Target sequence: MDQYAELDGNWVAIGLPAPARRALIDDGLFSVSDLRKTSLAALKELHGMGPNAIRVLVAEMKKADLSFRK

Starting binder sequence: SEARRRSPGAQELLRARDEALRRIARRLAAEGVPPGEAARQESIRYAFFLILYRGFQEDPSPATLRKNLRVVRRQ

Co-folded model of the target and the binder:
């Protein structure tokens, strides 16, 4: 059973690839709003989180007028 | 009272889950999230916590406990 399919809908909606979606879910992050709980540096350290995925997340945070944790 | 025994690590993880769920409910209410959407977000976290707990039952190492506690407590 794909346990990520129950949890990753918001990440699918913004076009993240599966490795990045798994990395986010494994770290307990389920939506753009949840990214306020983590720093950008910590996100970059997650296995499966490539530079294109980071660019998408940064853009979505800007669009939502949200800030990563310091 | 429960007759089933749980390890100290399992007890700590379940306490952290309960604390996190209360914290999540307070946060969603403070943000003004409508009750239906709040219930959906809480259900996602609860399902996630069940997956973590099952993983710990299958690999009850100190490293797995530490990782799970960190993630649960950040919710």
């Amino acid at each position: 059973m794909d346990q990520y399919a129950e949890l990753d809908g918001n990440w699918v909606a913004i076009g993240l690839p599966a490795p990045a979606r798994r990395a986010l879910i494994d770290d307990g992050l389920f939506s753009v709003s949840d990214l306020r709980k983590t720093s950008l540096a910590a996100l970059k350290e997650l296995h499966g989180m490539g530079p294109n995925a980071i660019r998408v997340l940064v853009a979505e945070m800007k669009k939502a007028d949200l800030s990563f944790r310091k | 009272s429960e007759a089933r025994r749980r390890s100290p690590g399992a007890q700590e993880l379940l306490r952290a889950r309960d604390e996190a769920l209360r914290r999540i409910a307070r946060r969603l209410a403070a943000e003004g999230v409508p009750p239906g959407e709040a219930a959906r977000q809480e259900s996602i976290r609860y399902a996630f916590f069940l997956i973590l707990y099952r993983g710990f039952q299958e690999d009850p190492s100190p490293a797995t406990l530490r990782k799970n506690l960190r993630v649960v407590r950040r919710q």

The target was a helix-hairpin-helix domain-containing protein from Actinomycetota, and the binder was a helical miniprotein of 75 residues. The site on the target combined a nonpolar patch around Leu7, Gly28 and Phe30 with polar and charged neighbors, including Gln3, Asp27, Asp34 and Lys37. The binder faced it mainly with helices 3 and 4. All structures and effects on binding described here were computed, and none was measured in a laboratory.

Each variant was made from, and compared with, the working design, meaning the best sequence up to that point.

## Variant 1: R45Q

Arg45, in binder helix 3, lay against target Phe30 and formed a salt bridge with Asp34, close to the like charge of Lys37. With R45Q, the variant scored below the working design. Its placement on the target was uncertain, but neutral glutamine presumably sacrificed the attraction to Asp34.

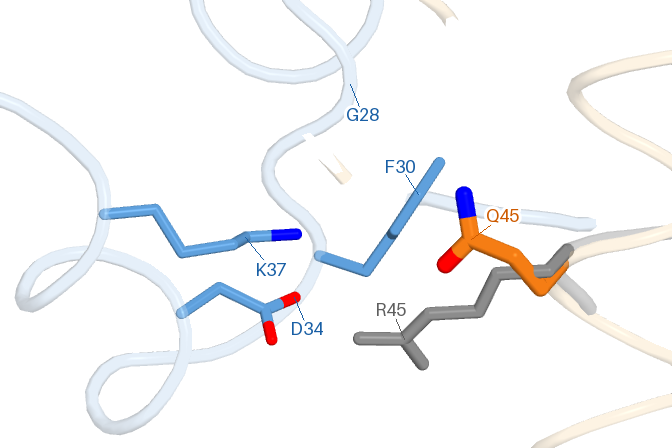
R45Q overlaid on the earlier pose, with the old side chain gray, the new one orange, and target Phe30, Asp34 and Lys37 blue. Only one of the repeated predictions is pictured each time, with dashes for its possible hydrogen bonds; the text counts only contacts that most of the models share.

## Variant 2: R74E

R74E reversed the charge of a helix 4 arginine that paired with target Asp27. The substitution was predicted to destabilize the complex greatly. No reliable pose emerged, although in the starting arrangement glutamate would probably have faced a repelling carboxylate.

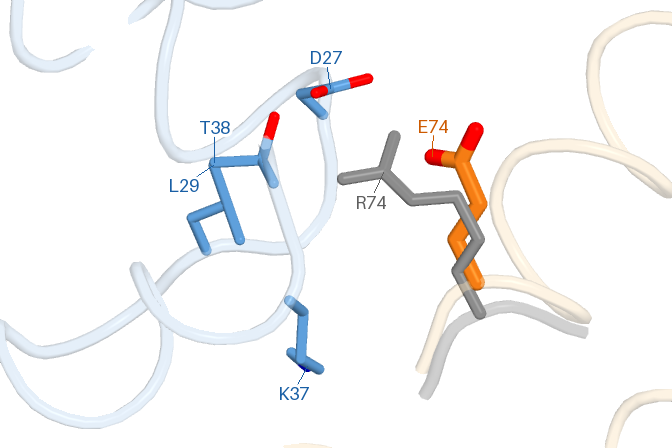
R74E overlaid on the earlier pose, with target Asp27 and Lys37.

## Variant 3: V71N

Binder Val71, in helix 4, only grazed target Asp26, Asp27 and Gly28. The V71N variant was expected to be a weaker binder. Its contacts could not be assigned; the cost of shielding a polar amide from water may have contributed.

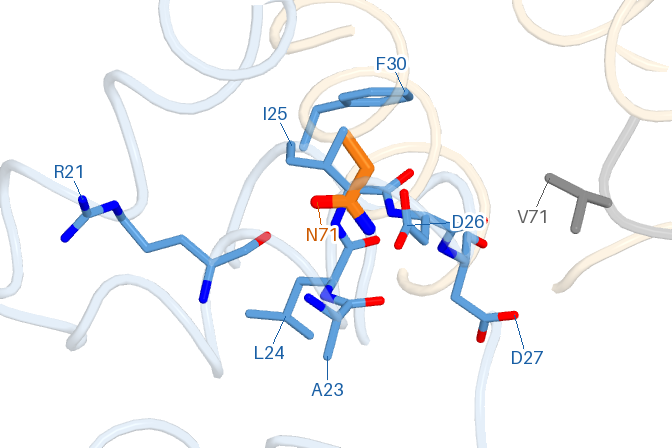
V71N overlaid on the earlier pose, with target Ile25, Asp26 and Asp27.

## Variant 4: Q75K

Q75K replaced the binder's terminal glutamine, which rested on target Gly28 and hydrogen-bonded to its backbone. The result was far inferior by the score. Lysine may have fitted this spot less well than a neutral amide, but there was no dependable structure to confirm it.

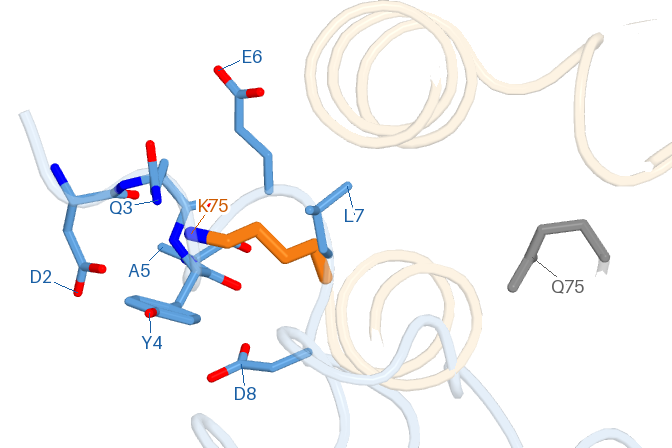
Q75K overlaid on the earlier pose, with target Gln3, Tyr4 and Leu7.

## Variant 5: R74Y

R74Y put an aromatic ring in place of the arginine paired with target Asp27. This variant scored below the working design. Its binding geometry was unresolved, though removing the charge without reversing it could explain a smaller penalty than that of glutamate.

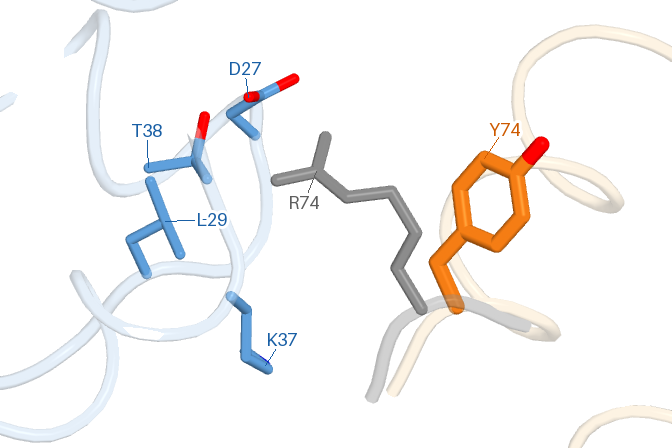
R74Y with target Asp27, Leu29 and Lys37.

## Variant 6: E31N, F48M, V71F, R74V

E31N and R74V replaced the salt-bridge partners of target Arg36 and Asp27, respectively. F48M removed a helix 3 ring seated on target Leu7, Gly28 and Phe30, while V71F enlarged the loosely touching valine. Together they were predicted to destabilize the complex. No trustworthy pose resulted, and the loss could not be traced to one substitution.

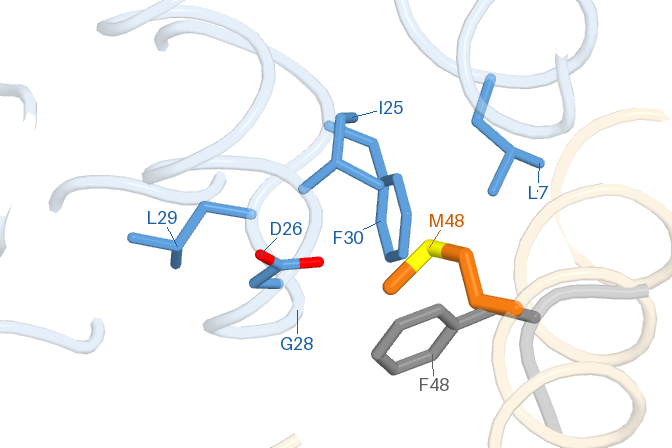
F48M overlaid on the earlier pose, with target Leu7, Gly28 and Phe30.

## Variant 7: E31M

E31M changed only the helix 2 glutamate that paired with target Arg36. A weaker binder was expected. The variant could not be placed with confidence, but methionine cannot form a salt bridge, suggesting that the pair helped the starting interface.

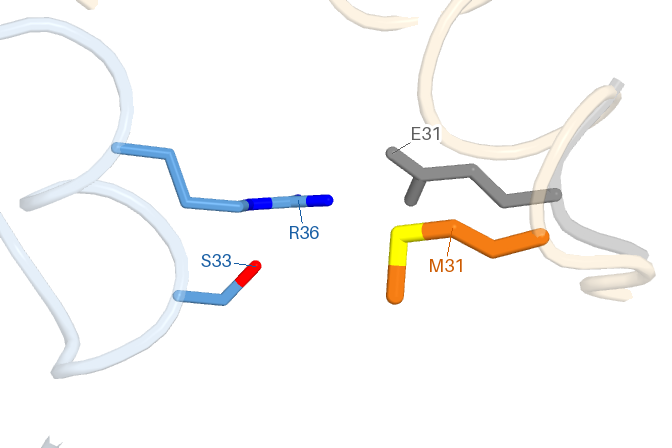
E31M overlaid on the earlier pose, with target Ser33 and Arg36.

## Variant 8: R45K, A47L, F48W, V71S

R45K and F48W altered two residues lying on target Phe30. Alongside them, A47L enlarged an alanine that brushed target Leu7, and V71S put a small polar group near target Asp27. The combination scored far below the working design. Crowding by the larger side chains was possible, but the pose was uncertain and the four effects were inseparable.

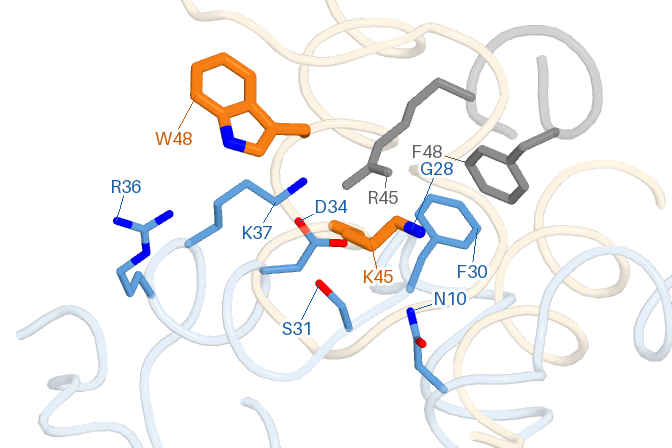
F48W and R45K overlaid on the earlier pose, with target Gly28, Phe30 and Asp34.

## Variant 9: R45K

On its own, R45K preserved the positive charge beside target Phe30 and Asp34. The variant was inferior by the score and lacked a well-defined pose. Charge alone was apparently insufficient, perhaps because arginine's flat guanidinium group can both lie against a ring and engage a carboxylate.

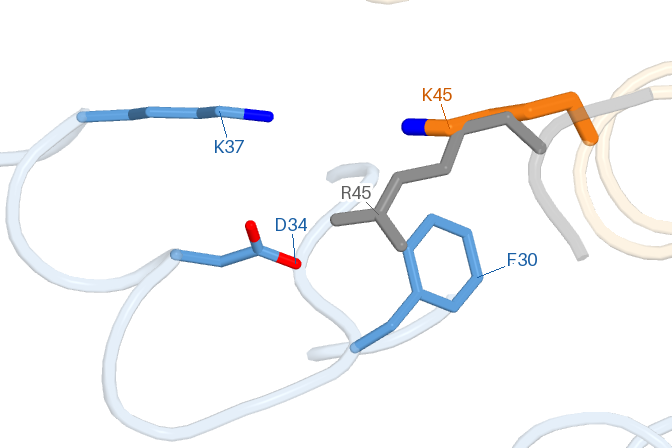
R45K with target Phe30, Asp34 and Lys37.

## Variant 10: R45V

R45V offered target Phe30 and Asp34 a short nonpolar side chain in place of arginine. It was predicted to destabilize the complex. Although its contacts were undetermined, valine lacks both reach and charge, and all three replacements pointed to a preference for arginine itself.

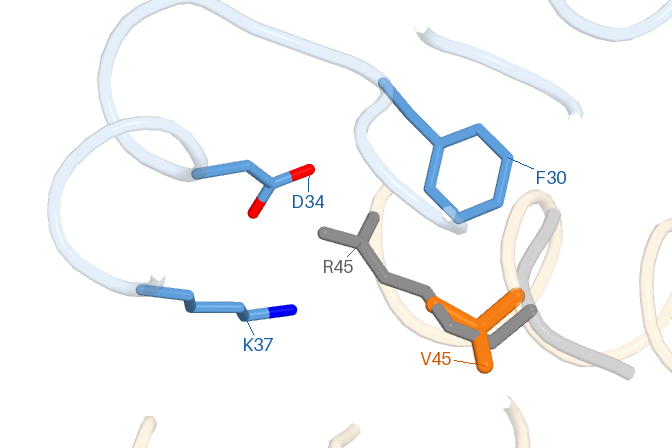
R45V with target Phe30, Asp34 and Lys37.

## Variant 11: V71L

V71L lengthened the side chain that had skimmed target Asp26, Asp27 and Gly28. The variant was expected to be a much stronger binder and replaced the starting sequence as the working design. Leu71 now packed against target Asp27. Leucine reaches farther than valine, favors helices and, unlike asparagine, is nonpolar, all of which may have helped. The gain came even though binder Glu31 lost its bridge to target Arg36 and binder Gln75 lost its packing on target Gly28.

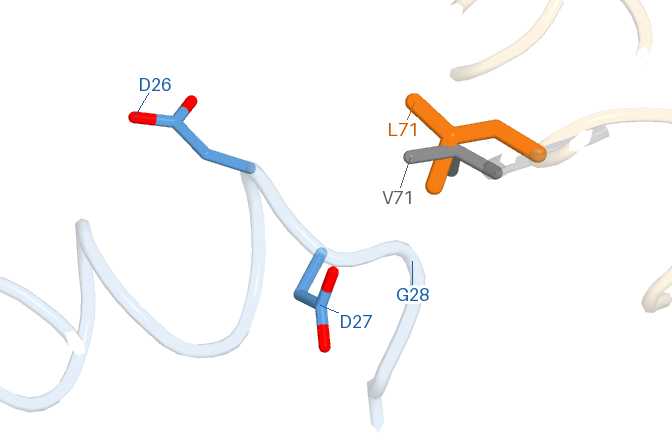
V71L with target Asp26, Asp27 and Gly28.

## Variant 12: I44T

In the new working design, Ile44 of helix 3 covered target Leu7 and Phe30. I44T scored far below that design. The prediction gave no firm arrangement, but a smaller, more polar threonine would probably cover this hydrophobic patch poorly.

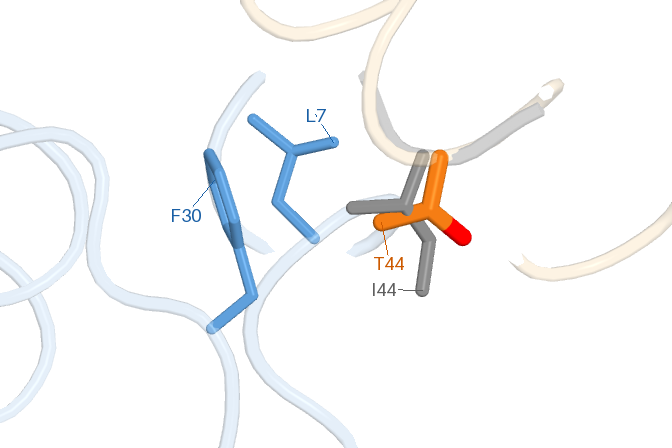
I44T overlaid on the earlier pose, with target Leu7 and Phe30.

## Variant 13: Y46R

Y46R replaced a helix 3 tyrosine that had no consistent contact with the target. The variant was superior by the score, and the substitution was carried forward. Arg46 made no lasting contact either, so the interface contacts did not explain the gain.

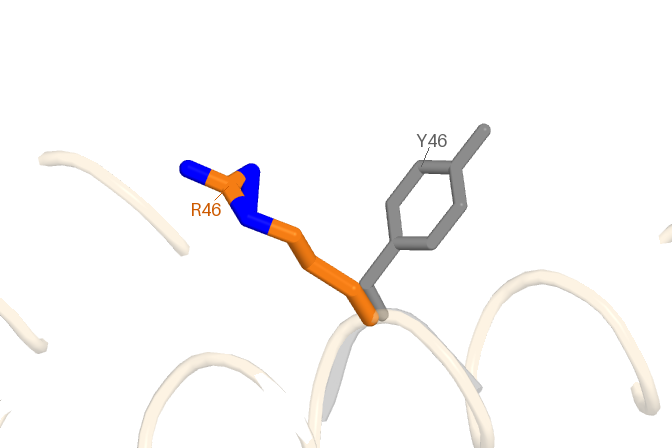
Y46R, with no target residue near enough to be drawn.

## Variant 14: R4L, L50A, I51M, Q57L

I51M changed a helix 3 residue that touched target Gln3, while R4L in helix 1 and L50A and Q57L in helix 3 changed residues without regular target contacts. The set was predicted to stabilize the complex, and all four entered the working design.

Binder Met51 reached target Tyr4 and Leu7 as well as Gln3; the other three still had no steady partners. Binder Phe48 also gained packing against target Ile25, and binder Arg54 a hydrogen bond to target Gln3. The longer, flexible methionine was a plausible contributor, but no variant isolated it.

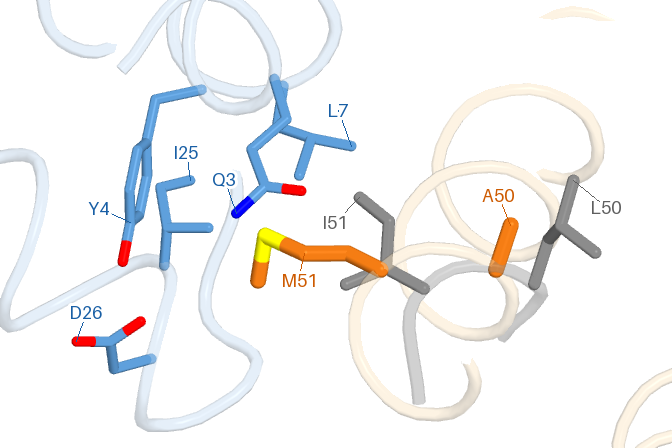
I51M and L50A with target Gln3, Tyr4, Leu7 and Ile25.

## Variant 15: Q75Y

Binder Gln75 still hydrogen-bonded to the backbone of target Gly28 when Q75Y was made. The variant was expected to be a much weaker binder. Yet Tyr75 kept that bond, and binder Arg74 gained one to the backbone of target Asp27. The contacts therefore left the loss unexplained.

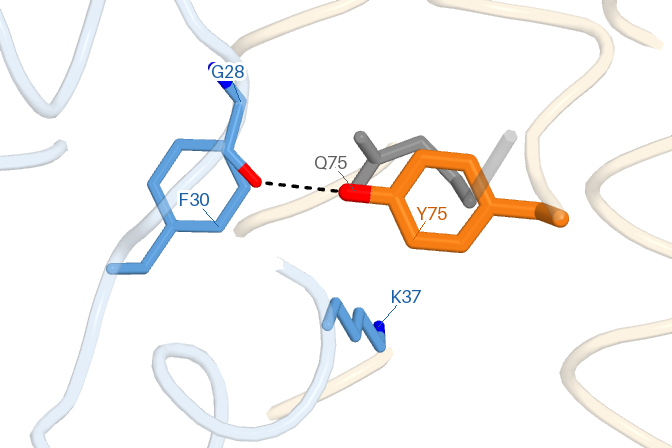
Q75Y with target Gly28, Phe30 and Lys37.

## Variant 16: R54E

R54E reversed the charge of the helix 3 residue hydrogen-bonded to target Gln3. It scored about level with the working design and was not kept. Glu54 had no persistent target contact, which suggested that the bond contributed little, as is common where water can take a partner's place.

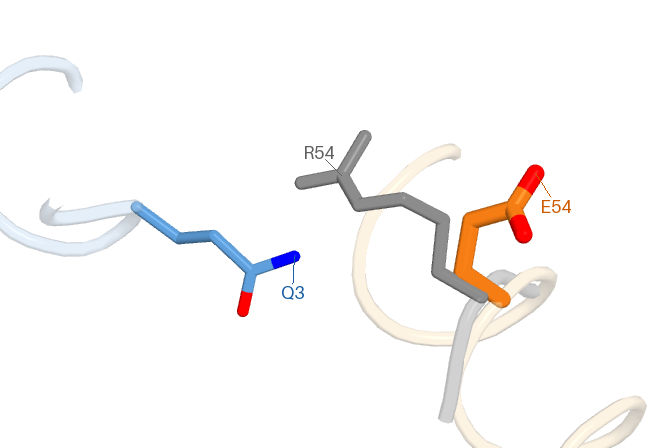
R54E with target Gln3.

## Variant 17: A47I, F48L, R54A, R74A

F48L removed the ring lying across target Leu7, Ile25, Gly28 and Phe30, and A47I added bulk beside target Glu6 and Leu7. R54A shortened the partner of target Gln3, and R74A an arginine that by now only brushed target Lys37. This variant was far inferior by the score and had no convincing pose. Loss of the ring or crowding at position 47 could have been responsible, but neither was tested alone.

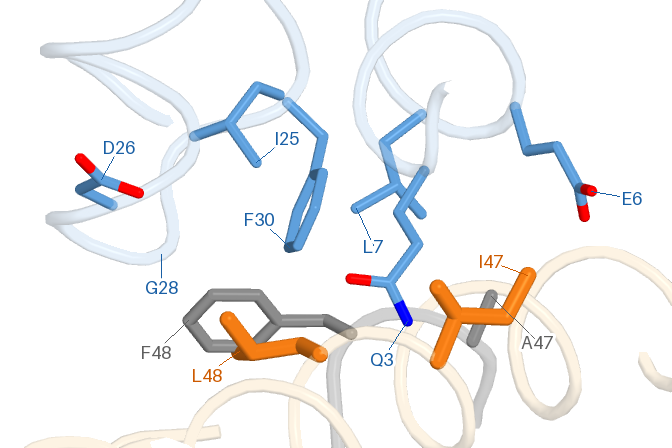
F48L and A47I with target Glu6, Leu7, Ile25 and Phe30.

## Variant 18: L4V, A29E, F48Y, Y53L

F48Y added a hydroxyl to the same ring, while L4V, A29E and Y53L changed residues in helices 1, 2 and 3 that did not steadily engage the target. Predicted stability was essentially unchanged, and the working design stood. Tyr48 packed on target Ile25, Gly28 and Phe30, lost Leu7, and hydrogen-bonded to the backbone of Asp26 and Gly28. New bonds may have offset lost packing, although the accompanying substitutions blurred that reading.

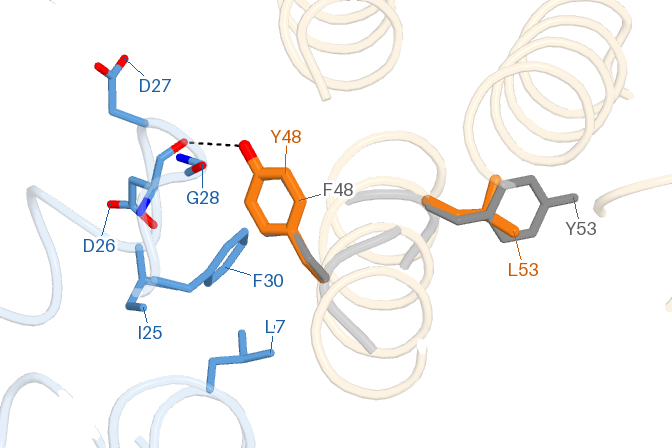
F48Y and Y53L with target Ile25, Asp26, Gly28 and Phe30.

## Variant 19: R74D

R74D placed a short acidic residue where arginine lightly touched target Lys37. The variant was expected to bind about equally well and was not adopted. Asp74 kept that marginal contact, and binder Arg45 no longer lay near the like charge of Lys37. The contrast with R74E probably reflected context: Arg74 no longer had a salt bridge with target Asp27 to lose.

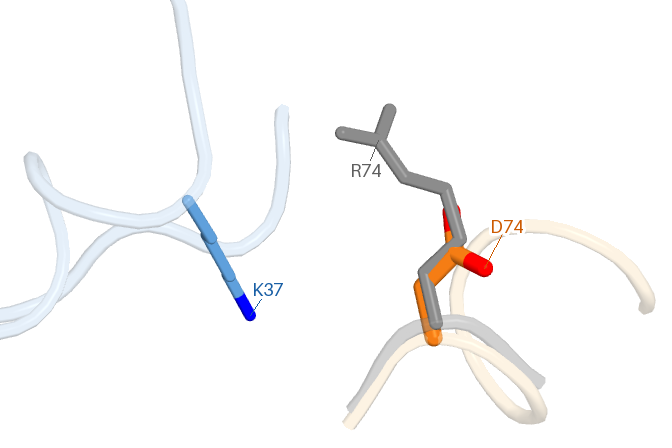
R74D with target Lys37.

## The final design and the target's preferences

The best design was variant 14, carrying R4L, Y46R, L50A, I51M, Q57L and V71L. It scored far above the start and had a confidently predicted interface.

Final binder sequence: SEALRRSPGAQELLRARDEALRRIARRLAAEGVPPGEAARQESIRRAFFAMLYRGFLEDPSPATLRKNLRLVRRQ

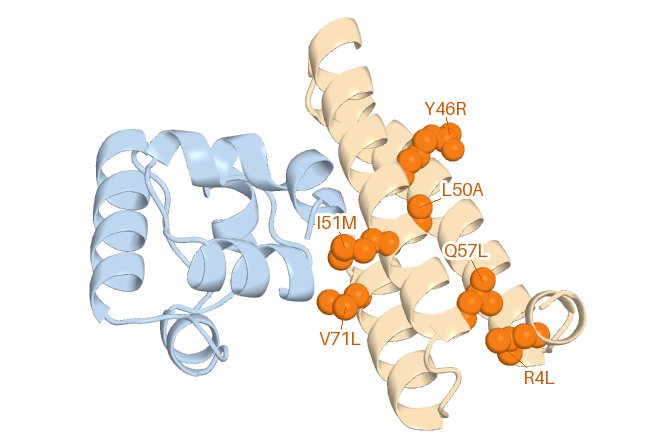
The final complex, with the target pale blue, the binder pale orange, and side chains that differ from the start as orange spheres.

The predictions favored a hydrophobic face on binder helix 3: isoleucine at 44 against target Phe30, and phenylalanine at 48 across target Leu7, Ile25, Gly28 and Phe30, with tyrosine apparently tolerated. Methionine at 51, favored as part of a group, extended this face to target Gln3 and Tyr4. Around it, the preferred binder residues were arginine at 45 for target Phe30 and Asp34, leucine at 71 against target Asp27, and glutamine at 75 for the backbone of target Gly28.

They disfavored small polar residues at binder positions 44 and 71, glutamine, lysine or valine at 45, and lysine or tyrosine at 75. The salt bridges from binder positions 31 and 74 appeared useful at the start but were absent from the better-packed final design, in which either 54 or 74 could reverse its charge with little predicted effect.